User: The target is a ParE-like toxin domain protein from a type II toxin-antitoxin system of Pseudomonadota, and the binder is a nanobody.

Target sequence: MKPNYKPPFSRFVKKAHKPLQLAIEDAVEEICENPEIGEAKVGDLTGIWVYKFKFNRQEYLVAYRPPTPVETEQGAKVELLIIDFYQVGSHENFYDELKRYLRAEG

Starting nanobody: QVQLQESGGGLVQAGGSLRLSCAASGTISRIYLMGWYRQAPGKEREFVATIIGGSYTLYADSVKGRFTISRDNAKNTVYLQMNSLKPEDTAVYYCAVNPSWRRYELYWGQGTQVTVSS

This is the structural model for those sequences.
């Protein structure tokens, strides 16, 4: 499986200090081990899942899309199992920012 | 190393059912991904179904609603229940496993023939 980090996710991680970066890496590991660990969203966020974790008594959210195989002209391949990580951050404005990104990306 | 043993293939009439099994053994502590692929004569190998982690399942559109993948973690065994079989399901079915999400390559079984007569 291949993690694909979208710009909002990467920007947050780059600004986080090392202890939080490690906590985010642990969350990514949990999601990759069990893509069903998060909560499936509906409405404007259909297809997106959210995983929650705590770090220093603060709750953080990870928005991701579970892996799907990609059909090619040659048929489906194992290396095509991709998991997209859209955003990580605290609760405040998380969903509004996520929806804004998804609309701009298409 | 991982060793894979498929079973349950055979000849069946259209509309019938078969259940494939694949047992994994070897120097593995856990299997992250187990799945099924198939190759029809003159065609490339294609994805059929996979189960990731404990219960996250994926299916090819061509089998969705007819095939069900499941696993028994205690036996390191994956199953494919194939219902409402069609002649176009005729293929060699291969078991595939990945012990870790960090790996990109699959371990492959030898394959088991499924033939669906009209």
């Amino acid at each position: 499986m291949k993690p694909n980090y979208k710009p909002p996710f990467s920007r947050f991680v780059k600004k986080a200090h090392k202890p939080l970066q490690l906590a985010i890496e642990d969350a990514v590991e949990e999601i990759c081990e069990n893509p069903e660990i998060g909560e499936a969203k509906v409405g404007d966020l259909t297809g997106i899942w959210v995983y929650k974790f705590k770090f220093n008594r603060q709750e953080y959210l990870v928005a991701y899309r579970p892996p799907t195989p990609v059909e090619t002209e040659q048929g489906a391949k194992v290396e095509l199992l991709i998991i997209d990580f859209y955003q990580v951050g605290s609760h405040e404005n998380f969903y509004d920012e996520l929806k804004r990104y998804l609309r701009a990306e298409g | 190393q991982v060793q894979l043993q498929e079973s349950g293939g055979g000849l069946v009439q259209a509309g019938g059912s078969l259940r494939l099994s694949c047992a994994a053994s070897g120097t593995i502590s856990r299997i992250y991904l187990m799945g099924w692929y198939r190759q029809a004569p003159g065609k490339e190998r294609e994805f059929v179904a996979t189960i990731i982690g404990g219960s996250y399942t994926l299916y090819a559109d061509s089998v969705k609603g007819r095939f069900t993948i499941s696993r028994d973690n205690a036996k390191n065994t994956v199953y494919l229940q194939m219902n409402s079989l069609k002649p176009e399901d005729t293929a060699v079915y291969y078991c595939a496993v990945n012990p870790s999400w960090r790996r990109y390559e699959l371990y492959w079984g030898q394959g088991t023939q499924v033939t669906v007569s009209s």

What is the site like?

Advisor: It is mostly loops, including target Met1, Asn34 to Glu36, Pro66 to Pro69 and much of Gln74 to Leu81. A target helix adds Glu29, Cys32 and Glu33. Numbering is sequential along each chain, with no antibody scheme. The structures are modeled, so every effect on binding is a prediction.

User: Binder Gly53 grazes target Glu33 and Asn34, and binder Leu106 rests on target Val78. Can you tell me whether p.Gly53Ser/p.Leu106Glu damages the interface?

Advisor: Yes, predicted binding likely suffers, so the starting nanobody remains the working design. Ser53 adds no contact, Glu106 finds no steady partner, and binder Trp101 loses its backbone hydrogen bond with target Met1. Lost hydrophobic packing may contribute, though the swaps are not separated.

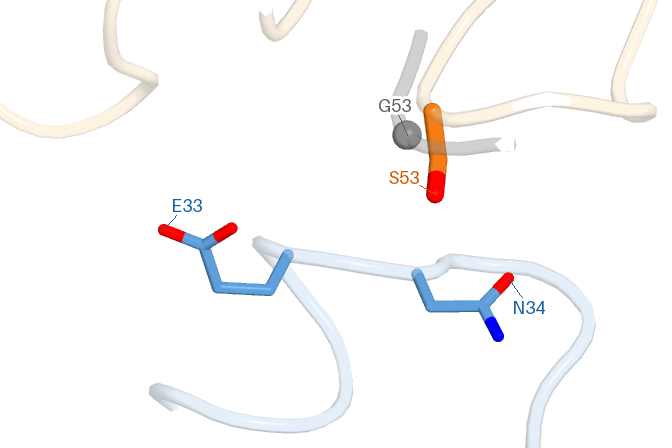
The swap p.Gly53Ser beside target Glu33 and Asn34, with the old side chain gray, the new one orange and target residues blue. In every panel, a dashed line is a polar contact in that particular model; the description keeps to bonds found in a majority of the models.

User: Binder Arg30 forms a salt bridge with target Glu33, and binder Leu58 lies against target Pro69. How would you describe the impact of p.Arg30Glu/p.Leu58Tyr on binding?

Advisor: Strongly negative, the prediction suggests. The nanobody cannot be placed reliably. Reversing the charge could turn attraction to Glu33 into repulsion, but the bulkier tyrosine may also matter.

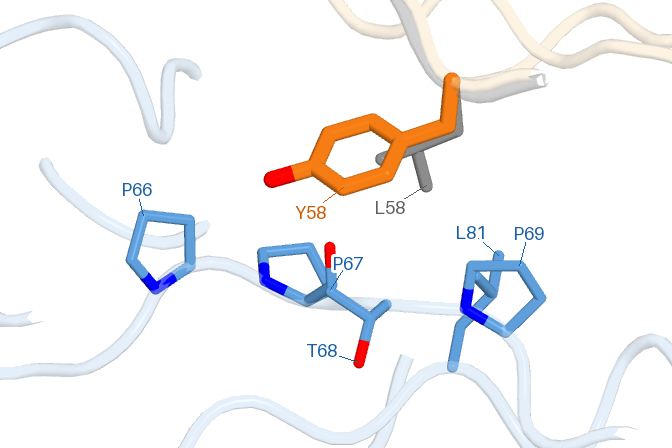
The swap p.Leu58Tyr, overlaid on the earlier pose, with target Pro66 to Pro69 and Leu81.

User: Binder Arg102, in CDR3, makes a salt bridge with target Glu29. How does p.Arg102Ser change affinity?

Advisor: It probably lowers predicted affinity sharply. No dependable binding arrangement emerges, presumably because serine has neither the reach nor the charge to pair with that glutamate.

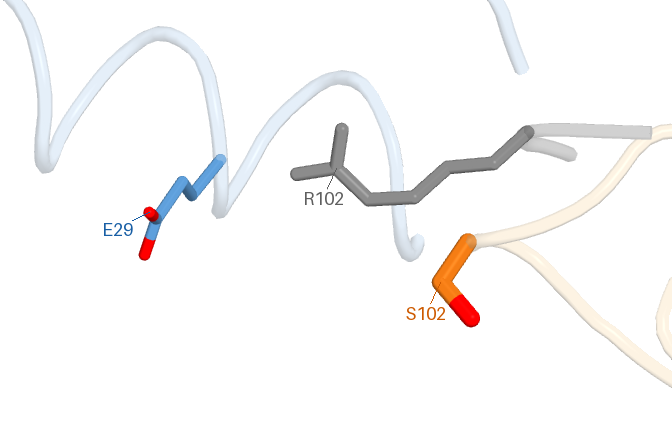
The swap p.Arg102Ser beside target Glu29.

User: Binder Tyr56 sits against target Pro35, Glu36, Pro66 and Pro67, hydrogen bonding to the Pro67 backbone, while binder Leu58 meets target Pro69. Does p.Tyr56Phe/p.Leu58Lys damage the interface?

Advisor: Yes, binding is expected to suffer badly, and the variant's placement is uncertain. Phenylalanine lacks the hydrogen-bonding hydroxyl, and lysine brings charge to a nonpolar contact. Either could be responsible.

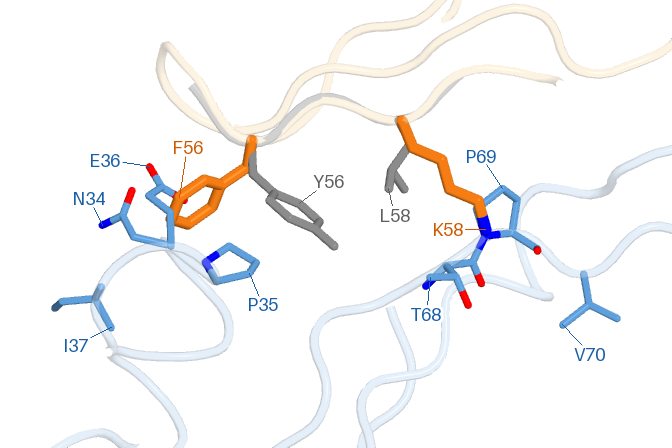
The swaps p.Tyr56Phe/p.Leu58Lys, overlaid on the earlier pose, with target Asn34 to Ile37 and Thr68 to Val70.

User: In CDR1, binder Tyr32 contacts target Met1 and Glu33 and hydrogen bonds to the backbone of target Cys32. What is the impact of p.Tyr32Glu?

Advisor: Very negative, most likely, with no convincing complex predicted. Removing an aromatic ring and placing an acid near Glu33 plausibly trades packing for repulsion.

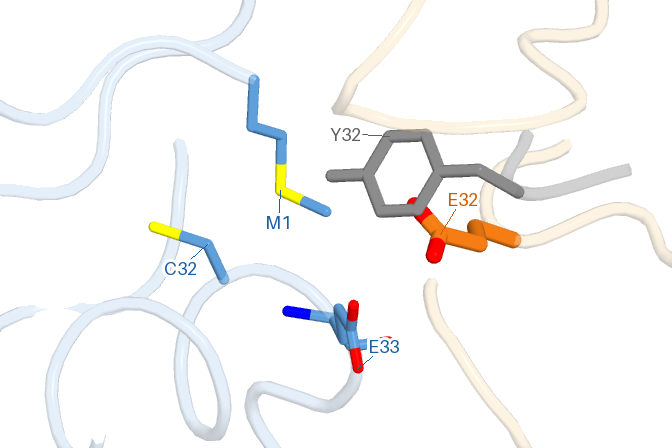
The swap p.Tyr32Glu with target Met1, Cys32 and Glu33.

User: How does p.Tyr56Leu change affinity, given that the binder's tyrosine lies on target Pro35, Glu36, Pro66 and Pro67?

Advisor: Modeled affinity probably falls steeply. The new contacts cannot be read reliably, but hydrophobicity alone seems insufficient. Leucine offers neither a flat ring to stack against prolines nor a hydroxyl for the target backbone.

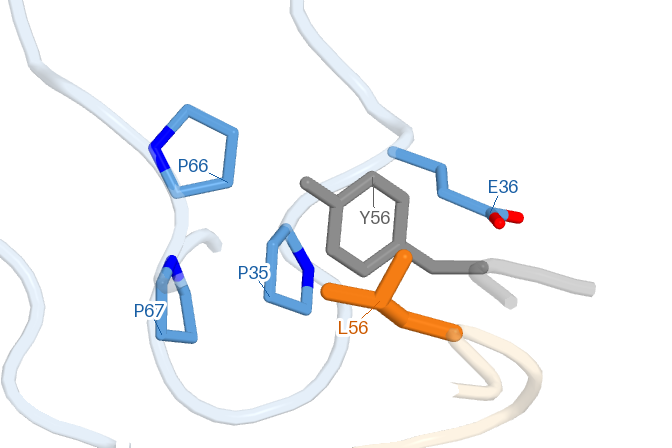
The swap p.Tyr56Leu with target Pro35, Glu36, Pro66 and Pro67.

User: Binder Gly53, in CDR2, only brushes target Glu33 and Asn34. Would p.Gly53Tyr harm the interface?

Advisor: Yes, computed binding likely suffers greatly, and the nanobody has no well-defined position. There may be no room for a ring, or the loop may need a backbone shape that glycine adopts easily.

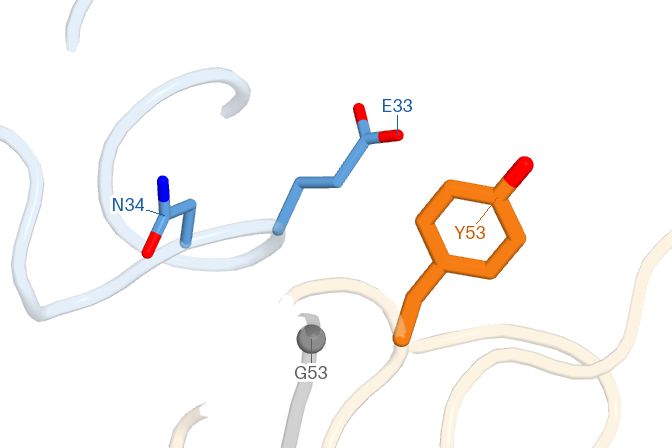
The swap p.Gly53Tyr beside target Glu33 and Asn34.

User: Binder Trp101 covers target Met1, Pro3, Glu29, Cys32 and Glu33, with a hydrogen bond to Glu29 and a backbone one to Met1. With binder Gly53 skimming target Glu33 and Asn34, how would you describe p.Gly53Asp/p.Trp101Tyr?

Advisor: Most likely a large negative for predicted binding. No trustworthy arrangement appears. Tyrosine may not fill the indole's place, and aspartate may be repelled by Glu33, so neither can take the blame alone.

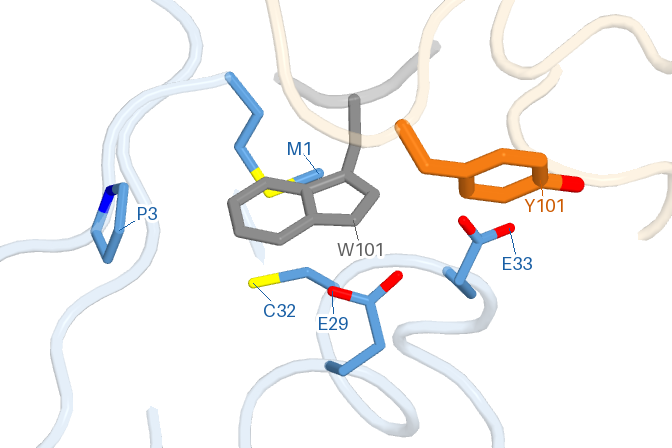
The swap p.Trp101Tyr, overlaid on the earlier pose, with target Met1, Pro3, Glu29, Cys32 and Glu33.

User: Binder Ile52 leans on target Pro35. What does p.Ile52Arg do to affinity?

Advisor: It is predicted to lower it greatly, leaving the binding geometry unresolved. Although the site has several acids, a long, charged side chain probably fits poorly at this nonpolar spot.

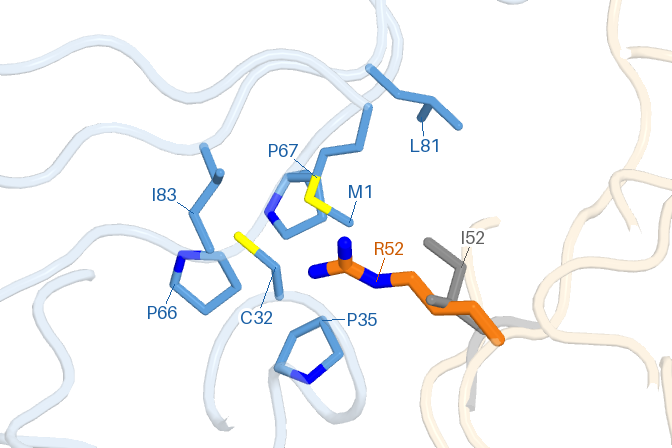
The swap p.Ile52Arg, overlaid on the earlier pose, with target residues including Pro35, Pro66, Pro67 and Leu81.

User: Binder Gly54 lightly touches target Asn34, and binder Tyr104 rests against target Lys2. Does p.Gly54Leu/p.Tyr104Thr damage the interface?

Advisor: No, it likely benefits predicted binding, and both swaps enter the working design. The Leu54 backbone hydrogen bonds to target Asn34 and Glu36, Thr104 just reaches target Glu79, and binder Tyr56 loses its packing against target Pro35. The new bonds or the smaller residue at 104 might help, but this variant cannot distinguish them.

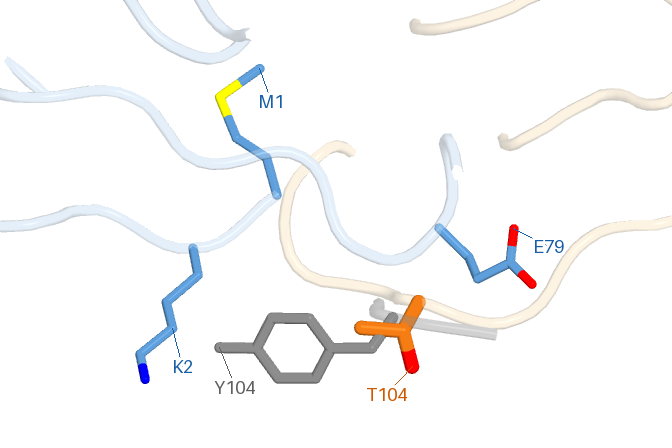
The swap p.Tyr104Thr with target Met1, Lys2 and Glu79.

User: Binder Leu33 grazes target Val78 and Leu81, and binder Leu54 has those backbone bonds to target Asn34 and Glu36. What is the impact of p.Leu33Phe/p.Leu54Arg?

Advisor: Strongly negative in the prediction. Phe33 settles against Leu81, but Arg54 only brushes Asn34 and Glu36, and binder Tyr37, Phe47 and Thr50 all lose their packing with target Val78. A local gain may come at the cost of shifting the wider interface.

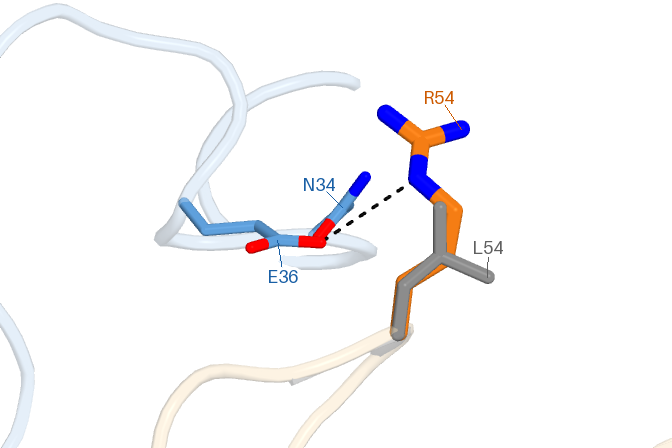
The swap p.Leu54Arg beside target Asn34 and Glu36.

User: How does p.Arg102His, at the binder's salt bridge to target Glu29, change affinity?

Advisor: It probably cuts computed affinity severely, with no reliable placement. Histidine is shorter than arginine and mostly uncharged at neutral pH, so, like serine, it presumably cannot sustain the bridge.

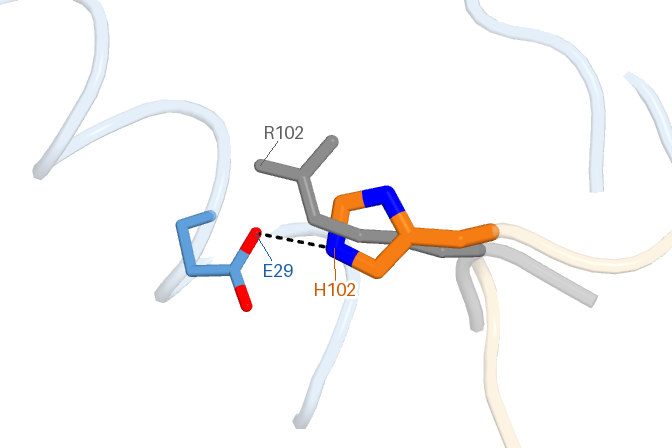
The swap p.Arg102His beside target Glu29.

User: In the working design, binder Tyr32 lies against target Met1 and Glu33. Can you tell me whether p.Tyr32Trp hurts the interface?

Advisor: No, binding is predicted to benefit greatly, and Trp32 joins the working design. It keeps that packing and hydrogen bonds to the backbone of target Cys32 and Glu33. Binder Tyr56 regains target Pro35 and binder Arg103 gains a backbone bond with target Met1, while binder Ile52 loses target Leu81. The broader ring and its NH donor may seat the nanobody better against the helix.

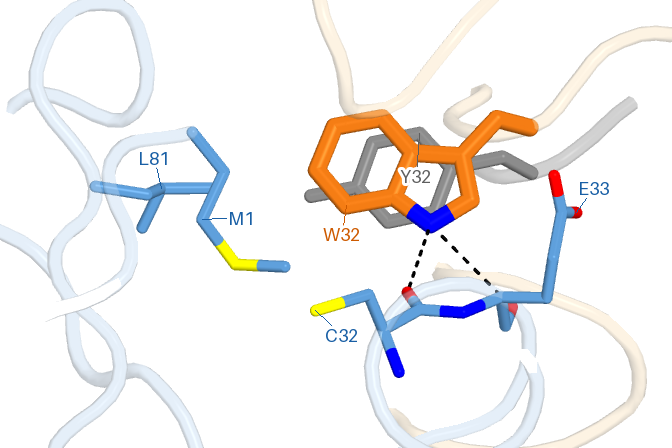
The swap p.Tyr32Trp with target Met1, Cys32, Glu33 and Leu81.

User: The backbone of binder Leu54 now hydrogen bonds to target Asn34. How would you describe the impact of the reversion p.Leu54Gly?

Advisor: Negligible for predicted binding, most likely, so Leu54 stays. The Gly54 backbone bonds to target Glu36 instead, and binder Ile52 picks up target Pro67. The leucine side chain seems dispensable. That hints that Thr104 drove the earlier paired gain, although Trp32 has since changed the setting.

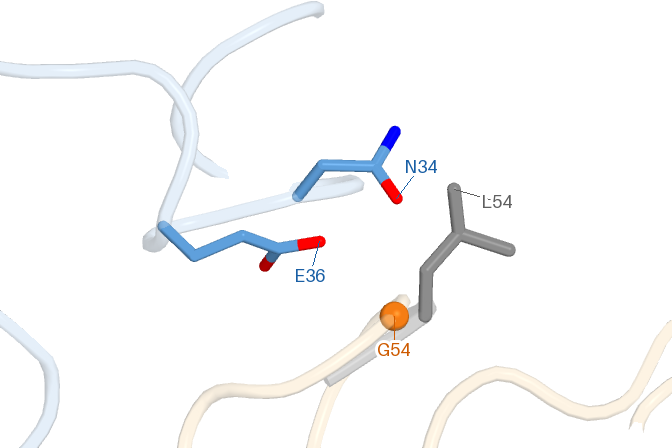
The swap p.Leu54Gly beside target Asn34 and Glu36.

User: Binder Leu106 now rests on target Glu79. How does p.Leu106Ala change affinity?

Advisor: It probably lowers modeled affinity. Ala106 makes no lasting contact, binder Tyr37 loses its hydrogen bond to Glu79, and binder Phe47 leaves target Ala76, though binder Ile52 gains target Pro67. Leucine's nonpolar bulk may help hold this target loop against the framework.

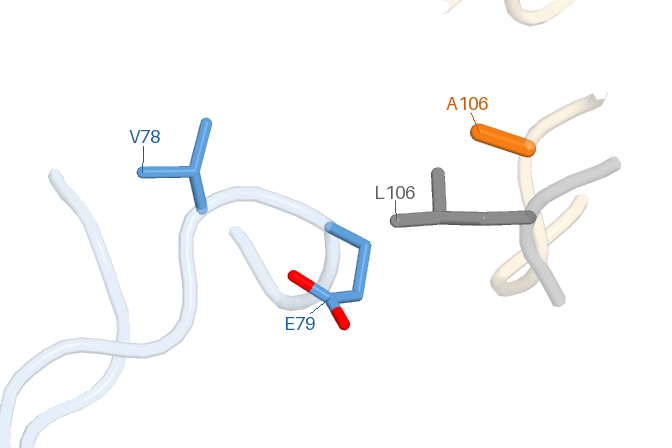
The swap p.Leu106Ala with target Val78 and Glu79.

User: Binder Gly53 still skims target Glu33 and Asn34, and binder Tyr56 contacts target Pro35, Glu36, Pro66 and Pro67. Does p.Gly53Leu/p.Tyr56Thr damage the interface?

Advisor: Yes, binding is expected to suffer heavily, and no clear complex emerges. Crowding at 53 and losing the ring at 56 are both plausible causes, given the single swaps at those positions.

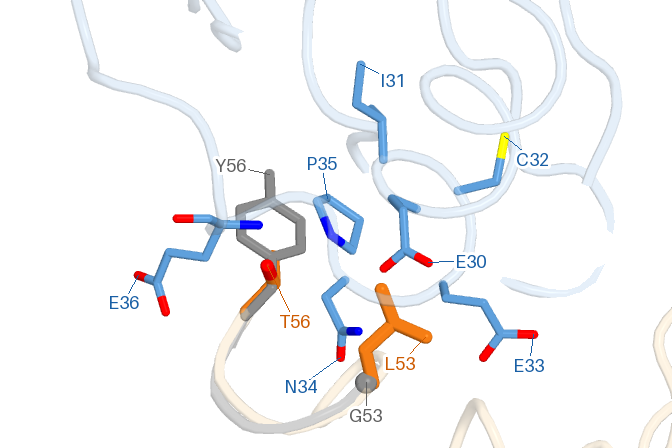
The swaps p.Gly53Leu/p.Tyr56Thr, overlaid on the earlier pose, with target Glu30 to Glu36.

User: With binder Tyr56 on that same proline-rich patch and binder Thr104 grazing target Met1 and Glu79, what is the impact of p.Tyr56Asp/p.Thr104Val?

Advisor: Very negative, most likely, and the modeled position is unreliable. Aspartate removes the ring and brings negative charge near target Glu36, making it the likelier cause, but valine's effect is not isolated.

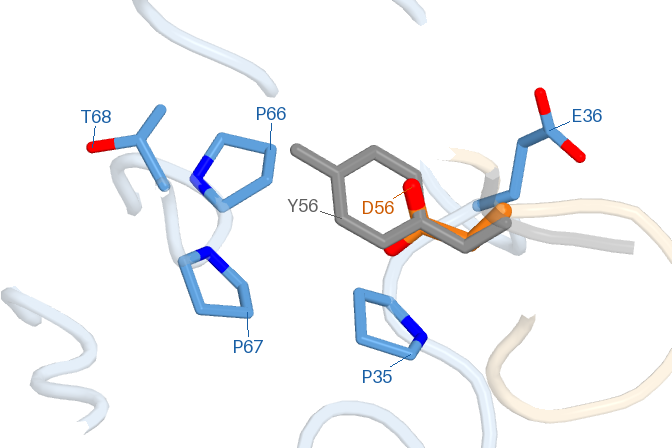
The swap p.Tyr56Asp, overlaid on the earlier pose, with target Pro35, Glu36 and Pro66 to Thr68.

User: Binder Tyr56 touches target Glu36 as well as the prolines. How does p.Tyr56Lys change affinity?

Advisor: Predicted affinity probably drops a long way, with no settled geometry. Any attraction to Glu36 apparently cannot replace tyrosine's ring packing and its hydrogen bond to target Pro67.

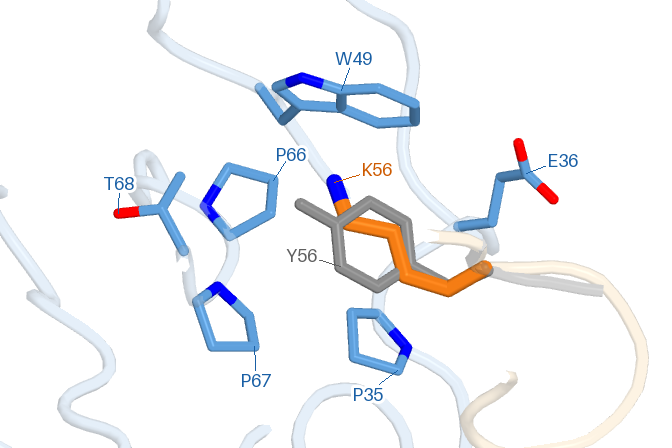
The swap p.Tyr56Lys, overlaid on the earlier pose, with target Pro35, Glu36, Trp49 and Pro66 to Thr68.

User: Binder Leu33 makes slight contact with target Val78 and Leu81, as binder Ser55 does with target Glu36. Would p.Leu33Tyr/p.Ser55Arg harm the interface?

Advisor: Yes, computed binding likely suffers greatly. The placement is too uncertain for contacts to explain why. Both variants with a ring at 33 fare poorly, suggesting limited room, but each also adds an arginine to CDR2.

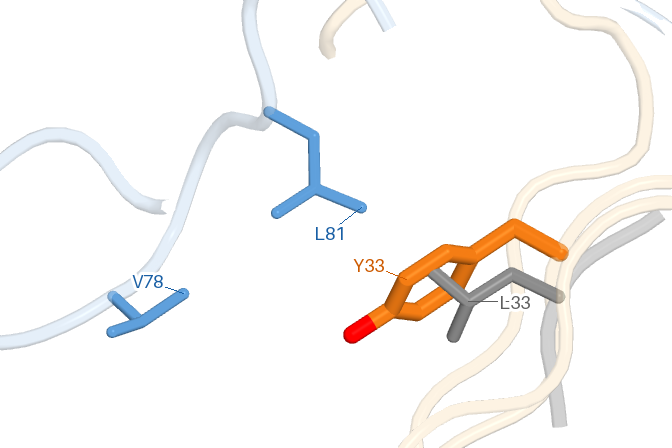
The swap p.Leu33Tyr with target Val78 and Leu81.

User: Which design comes out best overall?

Advisor: The one carrying p.Tyr32Trp/p.Gly54Leu/p.Tyr104Thr. It is predicted to bind far better than the start, and its interface is modeled with confidence.

Final nanobody: QVQLQESGGGLVQAGGSLRLSCAASGTISRIWLMGWYRQAPGKEREFVATIIGLSYTLYADSVKGRFTISRDNAKNTVYLQMNSLKPEDTAVYYCAVNPSWRRTELYWGQGTQVTVSS

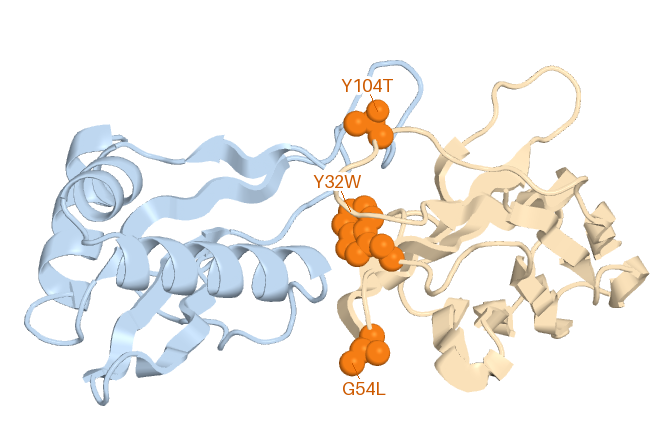
The whole final complex, with the target pale blue, the binder pale orange and side chains that differ from the start as orange spheres.

User: What does this target want from a binder?

Advisor: Around target Met1 and the acidic helix, the predictions favor large aromatics flanked by positive charge. Binder position 32 does best with tryptophan, and 102 with an arginine reaching target Glu29. Binder Trp101 and Arg30 also look worth keeping, though each is changed only alongside another swap.

On the target's prolines, the predictions favor binder Tyr56, with its ring and hydroxyl, supported by nonpolar Ile52 and Leu58. Binder Leu106, Tyr37, Phe47 and Thr50 hold the loop around target Val78 and Glu79. Binder position 54 accepts glycine or leucine, and threonine may suit 104 better than tyrosine.

The predictions argue against replacing binder Tyr56 or Arg102, shrinking Leu106, putting arginine at 52, or facing the target's glutamates with acids. They also favor keeping glycine at binder position 53 and, less certainly, avoiding rings at 33.